Client: Which surface does my nanobody have to cover? The target is a DUF5666 domain-containing protein from Chloracidobacterium, possibly a single domain of it.

Target sequence: MLFGKKPKKSATLLEYGTVTGEVTGANELRTPEGKVYRLFENPIHLKDTEPRPLDVSARLGTTIKVAGSVGSDTIYEAKLVTS

Starting nanobody: EVQLQASGGGLVQPGGSLRLSCAASGITFNVLRESWYRQAPGKQREVVATIYDTGLTLYQDSVEGRFTISRDMAKNTVYLQMNSLKPEDTAVYFCNAIYSTDDFQQYWGQGTQVTVSS

This is the structural model for those sequences.
């Protein structure tokens, strides 16, 4: 636990987008470029209090498309895109 | 076809207020979220406020406490109330909506200029 100034509450408001990749874990997606995202149904402001992983384990090894708020290694508000 | 029309921009002094409106027409799907973005000259576009279908609102750190996003469902209109405006808020403001289509399609309005200058 870091001691110091209380972190400024940051509303890291992320842009909406889509990511396509292979399901490599129960809530995990890997893009063709090798980037890994963790997938969460919750919006980012709940990441520390009410995290809700998006369970994609039924799709392990398949390619899926996920829409949501795309961060550096995490997708929030994640939903499976169905055609 | 969904169309978004943003309006309400203008020239104000520092500390002033403006209210932006984004009226939507041609809606055939439920809205998931609506946002205001801004882009200053030579800068990358950034999202400043978002309202979700649940009513949850989120704000960029630099505008929280000064800007308020709200929705009037009867008019299909989203507002951005901007108070305590600063010169760094100067930008073209765009509204954005995401609907519950199969691919979560985004729609953008035309920009409305906000200029904060003494």
């Amino acid at each position: 636990m870091l001691f110091g100034k209380k972190p400024k509450k940051s509303a890291t408001l992320l842009e909406y987008g889509t990511v396509t990749g292979e399901v490599t874990g129960a809530n995990e997606l890997r893009t063709p470029e090798g980037k890994v995202y963790r997938l969460f149904e919750n919006p980012i402001h709940l990441k520390d209090t009410e995290p809700r992983p998006l369970d994609v384990s039924a799709r392990l090894g398949t390619t899926i498309k996920v829409a949501g708020s795309v961060g550096s290694d995490t997708i929030y508000e994640a939903k499976l895109v169905t055609s | 076809e969904v169309q978004l029309q943003a309006s309400g921009g203008g020239l104000v002094q520092p500390g002033g207020s403006l209210r932006l409106s984004c009226a939507a027409s041609g809606i055939t799907f439920n809205v998931l979220r609506e946002s205001w973005y801004r882009q200053a000259p030579g800068k990358q576009r950034e999202v400043v406020a978002t309202i979700y279908d649940t009513g949850l609102t989120l704000y960029q750190d630099s505008v929280e406490g000064r800007f308020t996003i709200s929705r009037d469902m009867a008019k299909n209109t989203v507002y951005l109330q901007m108070n305590s405006l600063k010169p760094e808020d100067t930008a073209v403001y765009f509204c954005n909506a995401i609907y519950s289509t199969d691919d979560f399609q985004q729609y953008w309005g035309q920009g409305t200029q906000v200029t904060v200058s003494s």

Consultant: The patch mixes strand and loop. It includes target strand residues Y16 to T18, A67 and S69, with loop residues in the stretches K9 to E15, P43 to H45 and E77 to S83. Numbering runs sequentially along each chain, without an antibody scheme. Every structure and binding change here is computed, and none is measured.

Client: The first trial is L58F, in CDR2. Does it make the binder stick better to the target?

Consultant: No, it makes predicted binding worse than that of the parent sequence, meaning the best design so far. Phenylalanine is larger and flatter than leucine, but neither design has a reliable placement on the target, so contacts cannot explain the loss.

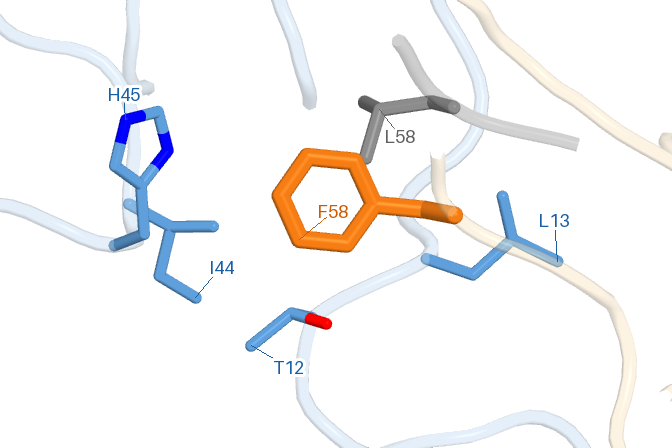
L58F, with the old side chain in gray, the new one in orange and target residues T12, L13, I44 and H45 in blue. These views use one predicted model apiece and draw its polar contacts as dashes; the description keeps to bonds found in a majority of the models.

Client: Does D102T+D103N reduce the binder's affinity?

Consultant: No, predicted affinity seems steady. These swaps replace two negative charges in CDR3 with neutral polar groups. The binding position remains uncertain, and the parent sequence stays.

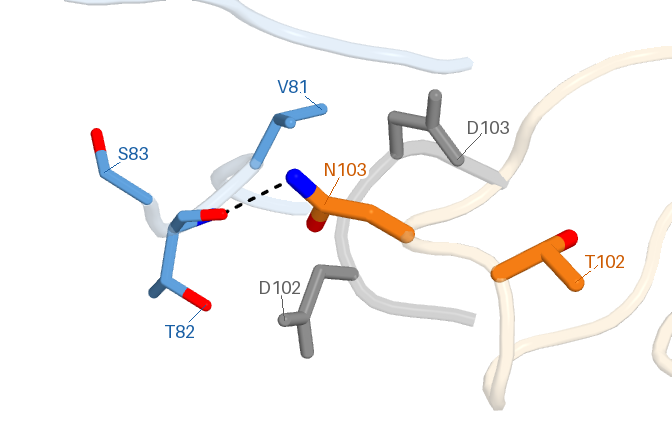
D102T+D103N with target residues V81, T82 and S83.

Client: Does R33Y make this binder stickier?

Consultant: No, it is predicted to be less sticky. CDR1 trades a flexible, positive side chain for an aromatic ring, with no dependable contacts to show why that hurts.

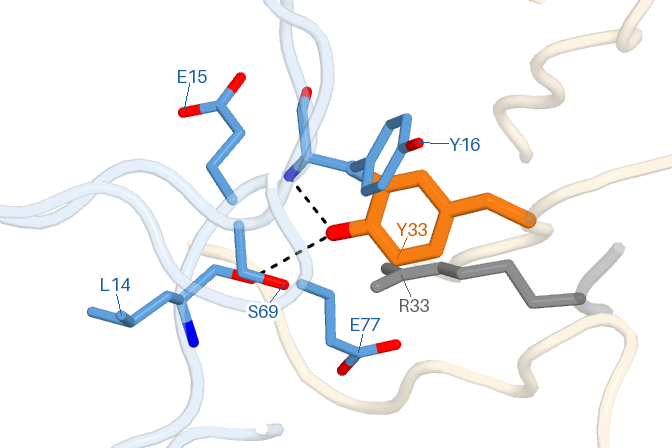
R33Y with target residues L14, Y16, S69 and E77.

Client: Does L58I help it stick better?

Consultant: No, modelled binding gets worse. Isoleucine only moves the side chain's branch closer to the CDR2 backbone, and the complex is too uncertain to supply a cause.

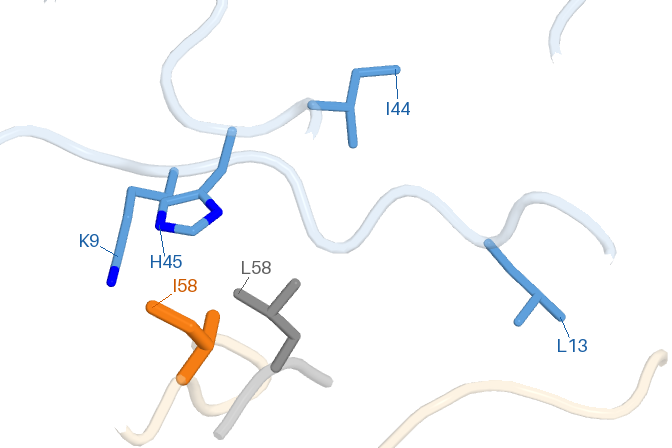
L58I with target residues K9, L13, I44 and H45.

Client: Does T50Q+D102T lower affinity?

Consultant: Yes, computed affinity seems to decrease. CDR2 gains a longer polar side chain while CDR3 loses a charge. D102T also belongs to the earlier neutral pair, which casts suspicion on T50Q, but neither swap is tested alone.

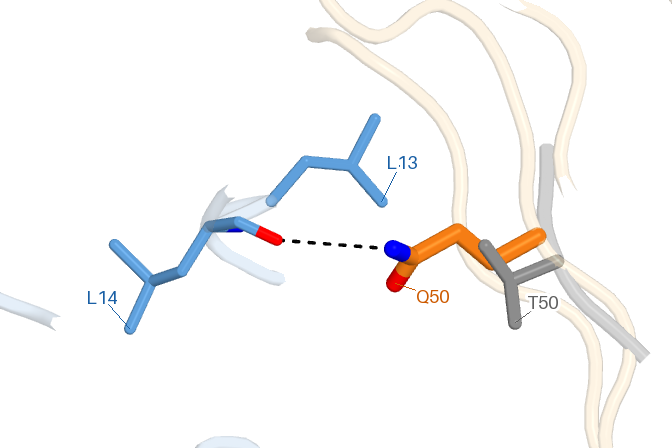
T50Q with target residues L13 and L14.

Client: Is the binder stickier with F104G?

Consultant: No, about equally sticky in the prediction. Removing the whole side chain suggests that this CDR3 ring is dispensable in the starting design. The swap is not adopted in this trial.

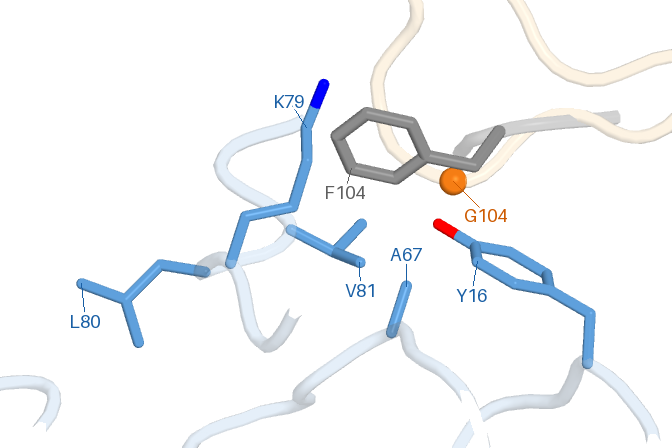
F104G with target residues Y16, A67, K79 and V81.

Client: Does F104L make it stick better?

Consultant: No, it worsens predicted binding. Since glycine is tolerated here, loss of the ring alone is an unlikely cause. Without a settled placement, leucine's penalty goes unexplained.

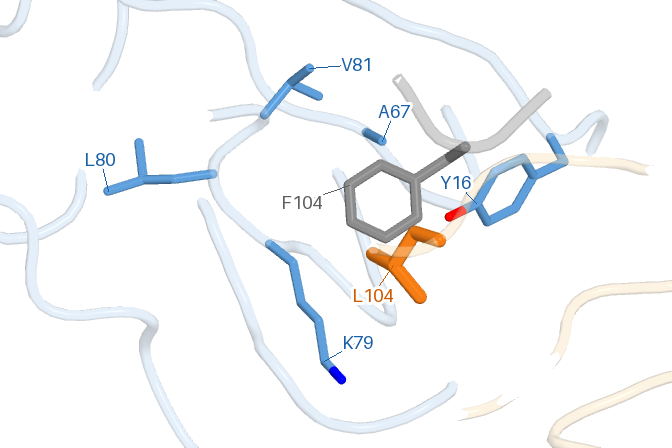
F104L with target residues Y16, A67, K79 and V81.

Client: Does Y52A reduce affinity for the target?

Consultant: Yes, modelled affinity seems to drop. Alanine removes a ring and a hydroxyl from CDR2, either of which might be useful, but I cannot assign them target partners in this trial.

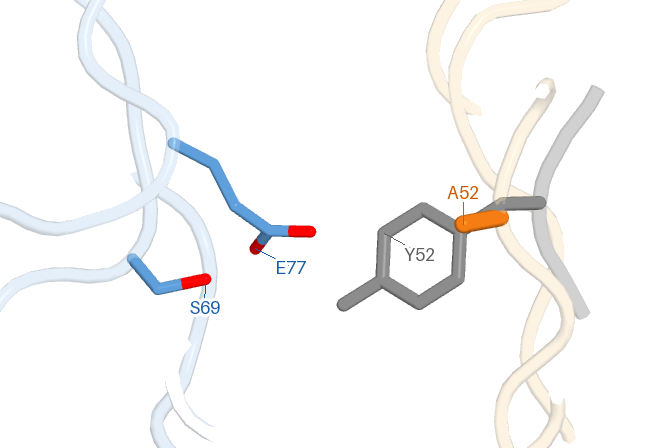
Y52A with target residues S69 and E77.

Client: Does R33W+T50V make it stickier?

Consultant: No, it is expected to be less sticky. CDR1 and CDR2 both become more hydrophobic, and there is no trustworthy structure to separate their effects. The starting design is still the parent sequence.

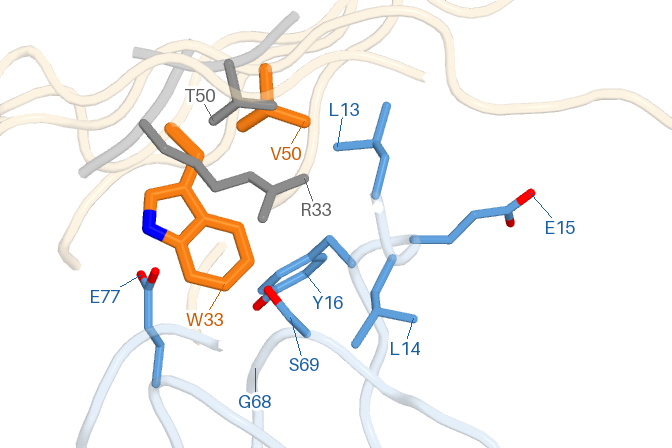
R33W+T50V with target residues L13, L14, Y16, S69 and E77.

Client: In your view, does I98V make the binder stick better?

Consultant: Yes, it improves predicted binding. The nanobody now takes a well-defined position, with V98 in CDR3 resting against target Y16. Valine is isoleucine shortened by one carbon, so it may leave better room for that ring, though there are no reliable earlier contacts to compare. I98V enters the parent sequence.

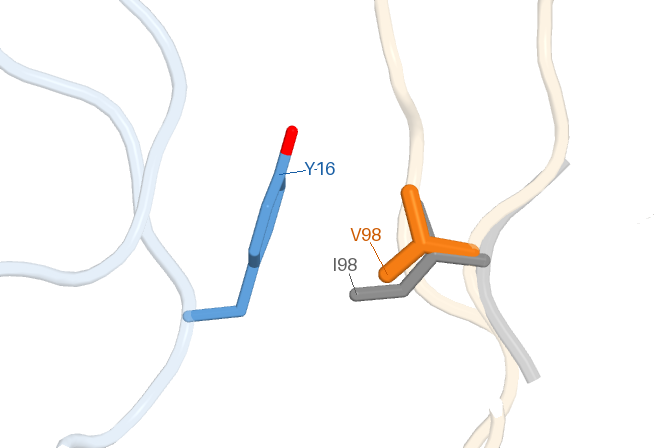
I98V with target residue Y16.

Client: Does L56Y reduce affinity?

Consultant: No, predicted affinity seems to increase. Both side chains at this CDR2 position lie against target H45, but the surroundings shift. Binder Y52 gains contact with target P43 and H45, while binder L58 leaves H45 and binder F104 leaves target Y16. The broad tyrosine ring plausibly suits the histidine and helps seat CDR2 on that loop. L56Y is carried forward.

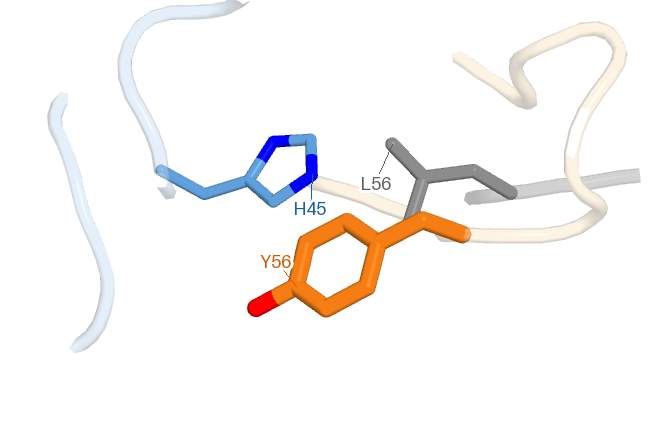
L56Y with target residue H45.

Client: Does Q106V make this binder stickier?

Consultant: No, it is predicted to be far less sticky. Q106 in CDR3 both touches target Y16 and hydrogen-bonds to its backbone. Valine keeps the touch, but its side chain cannot form the bond, which probably anchors the loop. Binder L32 also loses target K79, and binder F104 loses target A67.

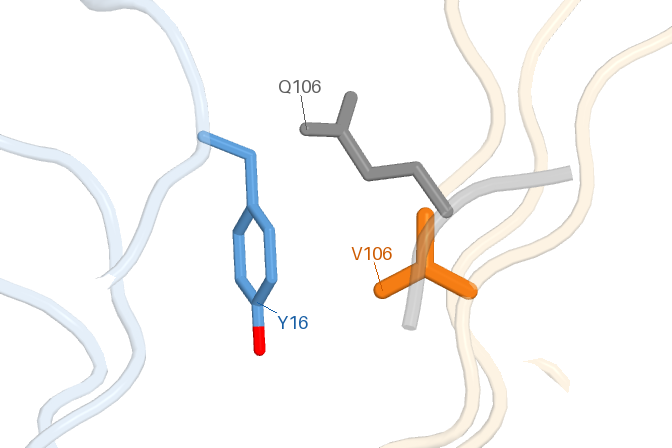
Q106V with target residue Y16.

Client: On the current parent sequence, does L58F make it stick better?

Consultant: No, it makes computed binding much worse. Binder L58 sits against target L13, whereas phenylalanine reaches target T12 and H45 as well. Meanwhile binder F104 comes away from target A67. The ring may be too bulky and nudge the nanobody out of position, so touching more residues need not mean a better fit.

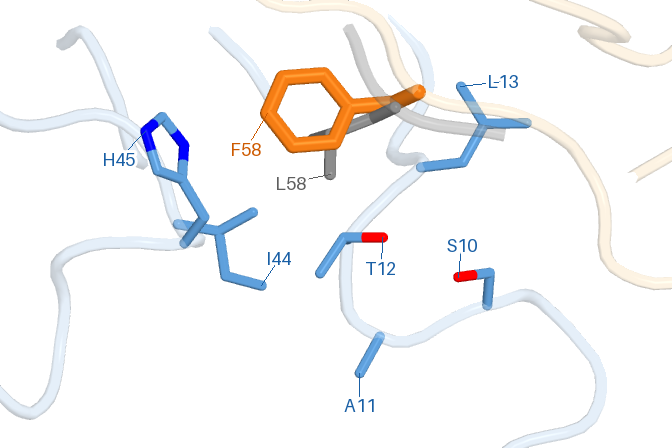
L58F with target residues A11, T12, L13 and H45.

Client: Does Q106L lower the binder's affinity?

Consultant: Yes, modelled affinity seems to fall sharply. Like valine, leucine stays against target Y16 but gives up the hydrogen bond to its backbone. Binder R33 also loses its bond to the backbone of target L14, and binder L32 parts from target K79. Similar results from two hydrophobic shapes suggest that the glutamine amide is what matters.

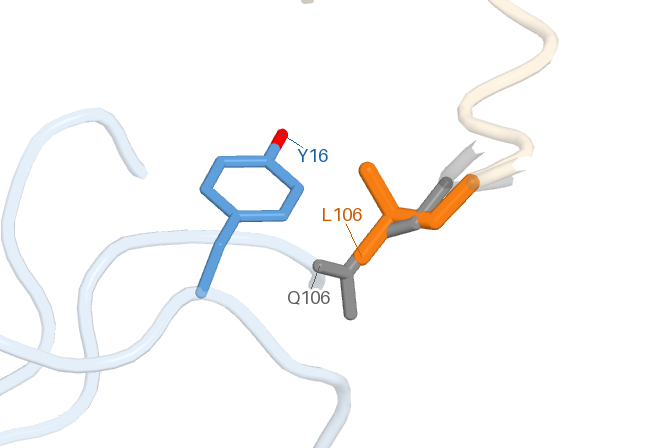
Q106L with target residue Y16.

Client: Is it stickier with R33V+F104Q?

Consultant: No, less sticky by prediction. Binder R33 lies against target Y16, hydrogen-bonds to target S69 and the L14 backbone, and forms a salt bridge with target E77. Valine retains only the Y16 contact. Binder F104 meets target A67 and K79, whereas glutamine finds no lasting partner, and binder L32 loses K79 too. The lost arginine bonds look costly, but either swap could contribute, and neither is kept.

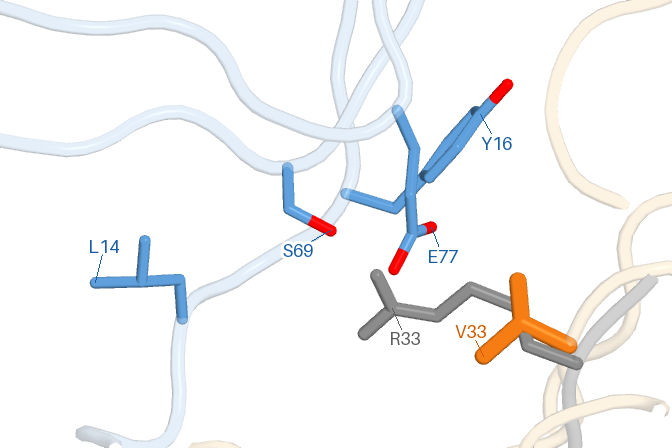
R33V with target residues L14, Y16, S69 and E77.

Client: Does S100N+F104G make the binder stick better?

Consultant: Yes, predicted binding improves. In CDR3, S100 has no stable target partner, while N100 hydrogen-bonds to target K79. G104 gives up the ring's packing against target A67 and K79 and only grazes target Y16, T18, A67 and V81. Binder L32 loses K79 as well.

In return, the backbone of binder T101 bonds to K79, and binder D102 gains a salt bridge with K79 and a backbone-to-backbone hydrogen bond with target T82. Glycine may give the loop the room and flexibility to adopt this polar arrangement. F104G alone is neutral on the starting design and S100N is never tested alone, so the credit goes to the pair. Both join the parent sequence.

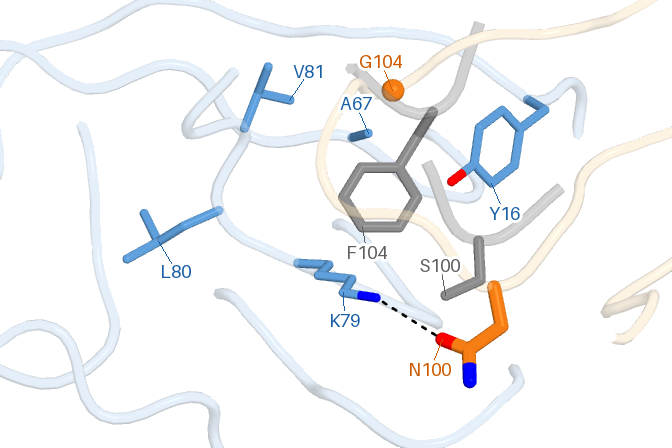
S100N+F104G with target residues Y16, A67, K79 and V81.

Client: Does Y56S reduce affinity?

Consultant: Yes, computed affinity seems to decrease greatly. Serine still touches target H45, and binder L58 regains contact with that histidine, but binder Y52 loses target P43. This supports the idea that a large ring at position 56 helps hold CDR2 against the target loop.

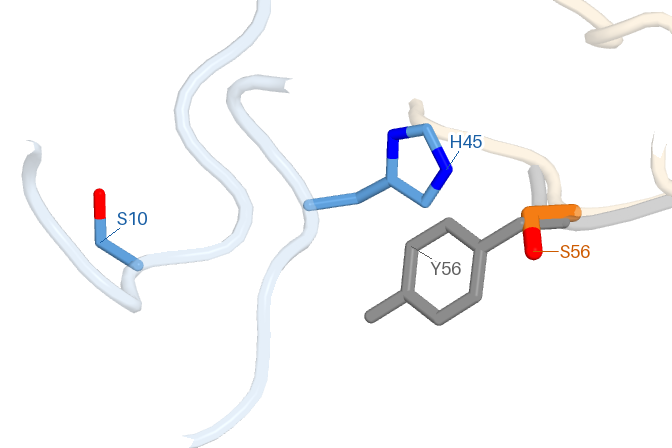
Y56S with target residues S10 and H45.

Client: Does Y56G+D102G make it stickier?

Consultant: No, it is expected to be much less sticky. Binder G56 merely brushes target H45, where tyrosine packs. Binder D102 has a salt bridge to target K79 and backbone hydrogen bonds with target T82 and S83, while G102 only skims target L80. The bond from binder T101 to K79 goes too. Both regions lose contacts, so the blame cannot be divided, and the parent sequence stands.

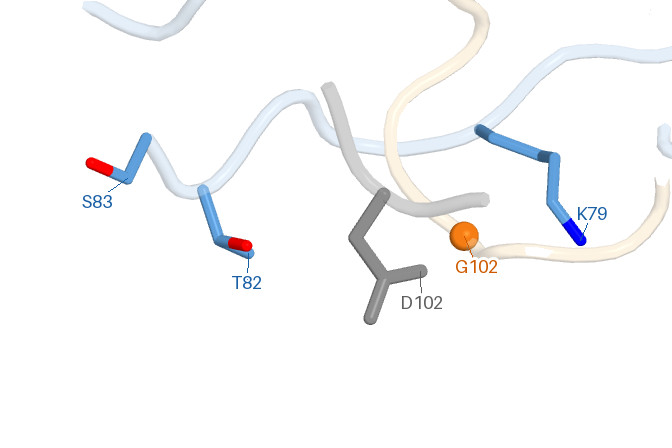
D102G with target residues K79, T82 and S83.

Client: Which design is best overall?

Consultant: The one carrying L56Y+I98V+S100N+F104G. Its predicted binding is far better than the starting design's, and its interface is modelled with confidence.

Final sequence: EVQLQASGGGLVQPGGSLRLSCAASGITFNVLRESWYRQAPGKQREVVATIYDTGYTLYQDSVEGRFTISRDMAKNTVYLQMNSLKPEDTAVYFCNAVYNTDDGQQYWGQGTQVTVSS

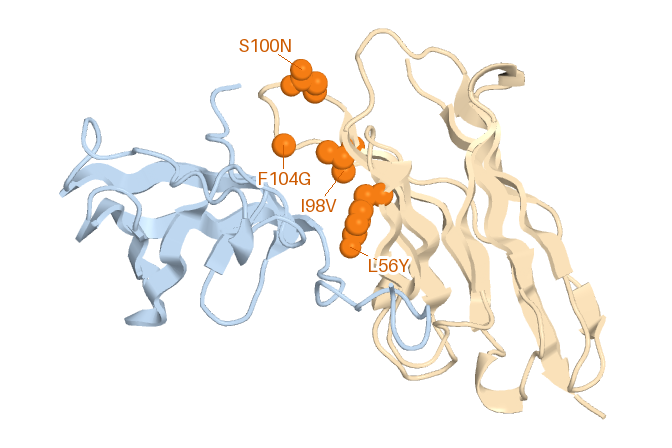
The whole final complex, with the target in pale blue, the binder in pale orange and the side chains changed by L56Y+I98V+S100N+F104G as orange spheres.

Client: What does this target want from a binder?

Consultant: The predictions favor packing around target Y16, backed by hydrogen bonds to the nearby target backbone. On the binder, that means a compact valine at 98, a glutamine at 106 to bond to the Y16 backbone, and an arginine at 33 to reach target L14, S69 and E77. The binder's framework contributes too, although no trial tests these positions: Y37 meets target E15 and the Y16 backbone, V47 rests on target L13 and E15, and D61 pairs with target K9.

At the target loop holding P43 and H45, they favor aromatic side chains, namely binder Y52 and Y56, with Y52 also bonding to target E77. Leucine is preferred at binder position 58, against target A11 and L13. Along target K79 to S83, they favor a polar CDR3, with asparagine at 100, backbone bonds from 101 and 102, and aspartate at 102 facing the lysine, accompanied by glycine at 104.

The predictions argue against valine or leucine at binder position 106, small residues at 52 or 56, phenylalanine or isoleucine at 58, and trading the arginine at 33 for an aromatic or hydrophobic side chain. Where a side chain both packs and hydrogen-bonds, they favor keeping both abilities.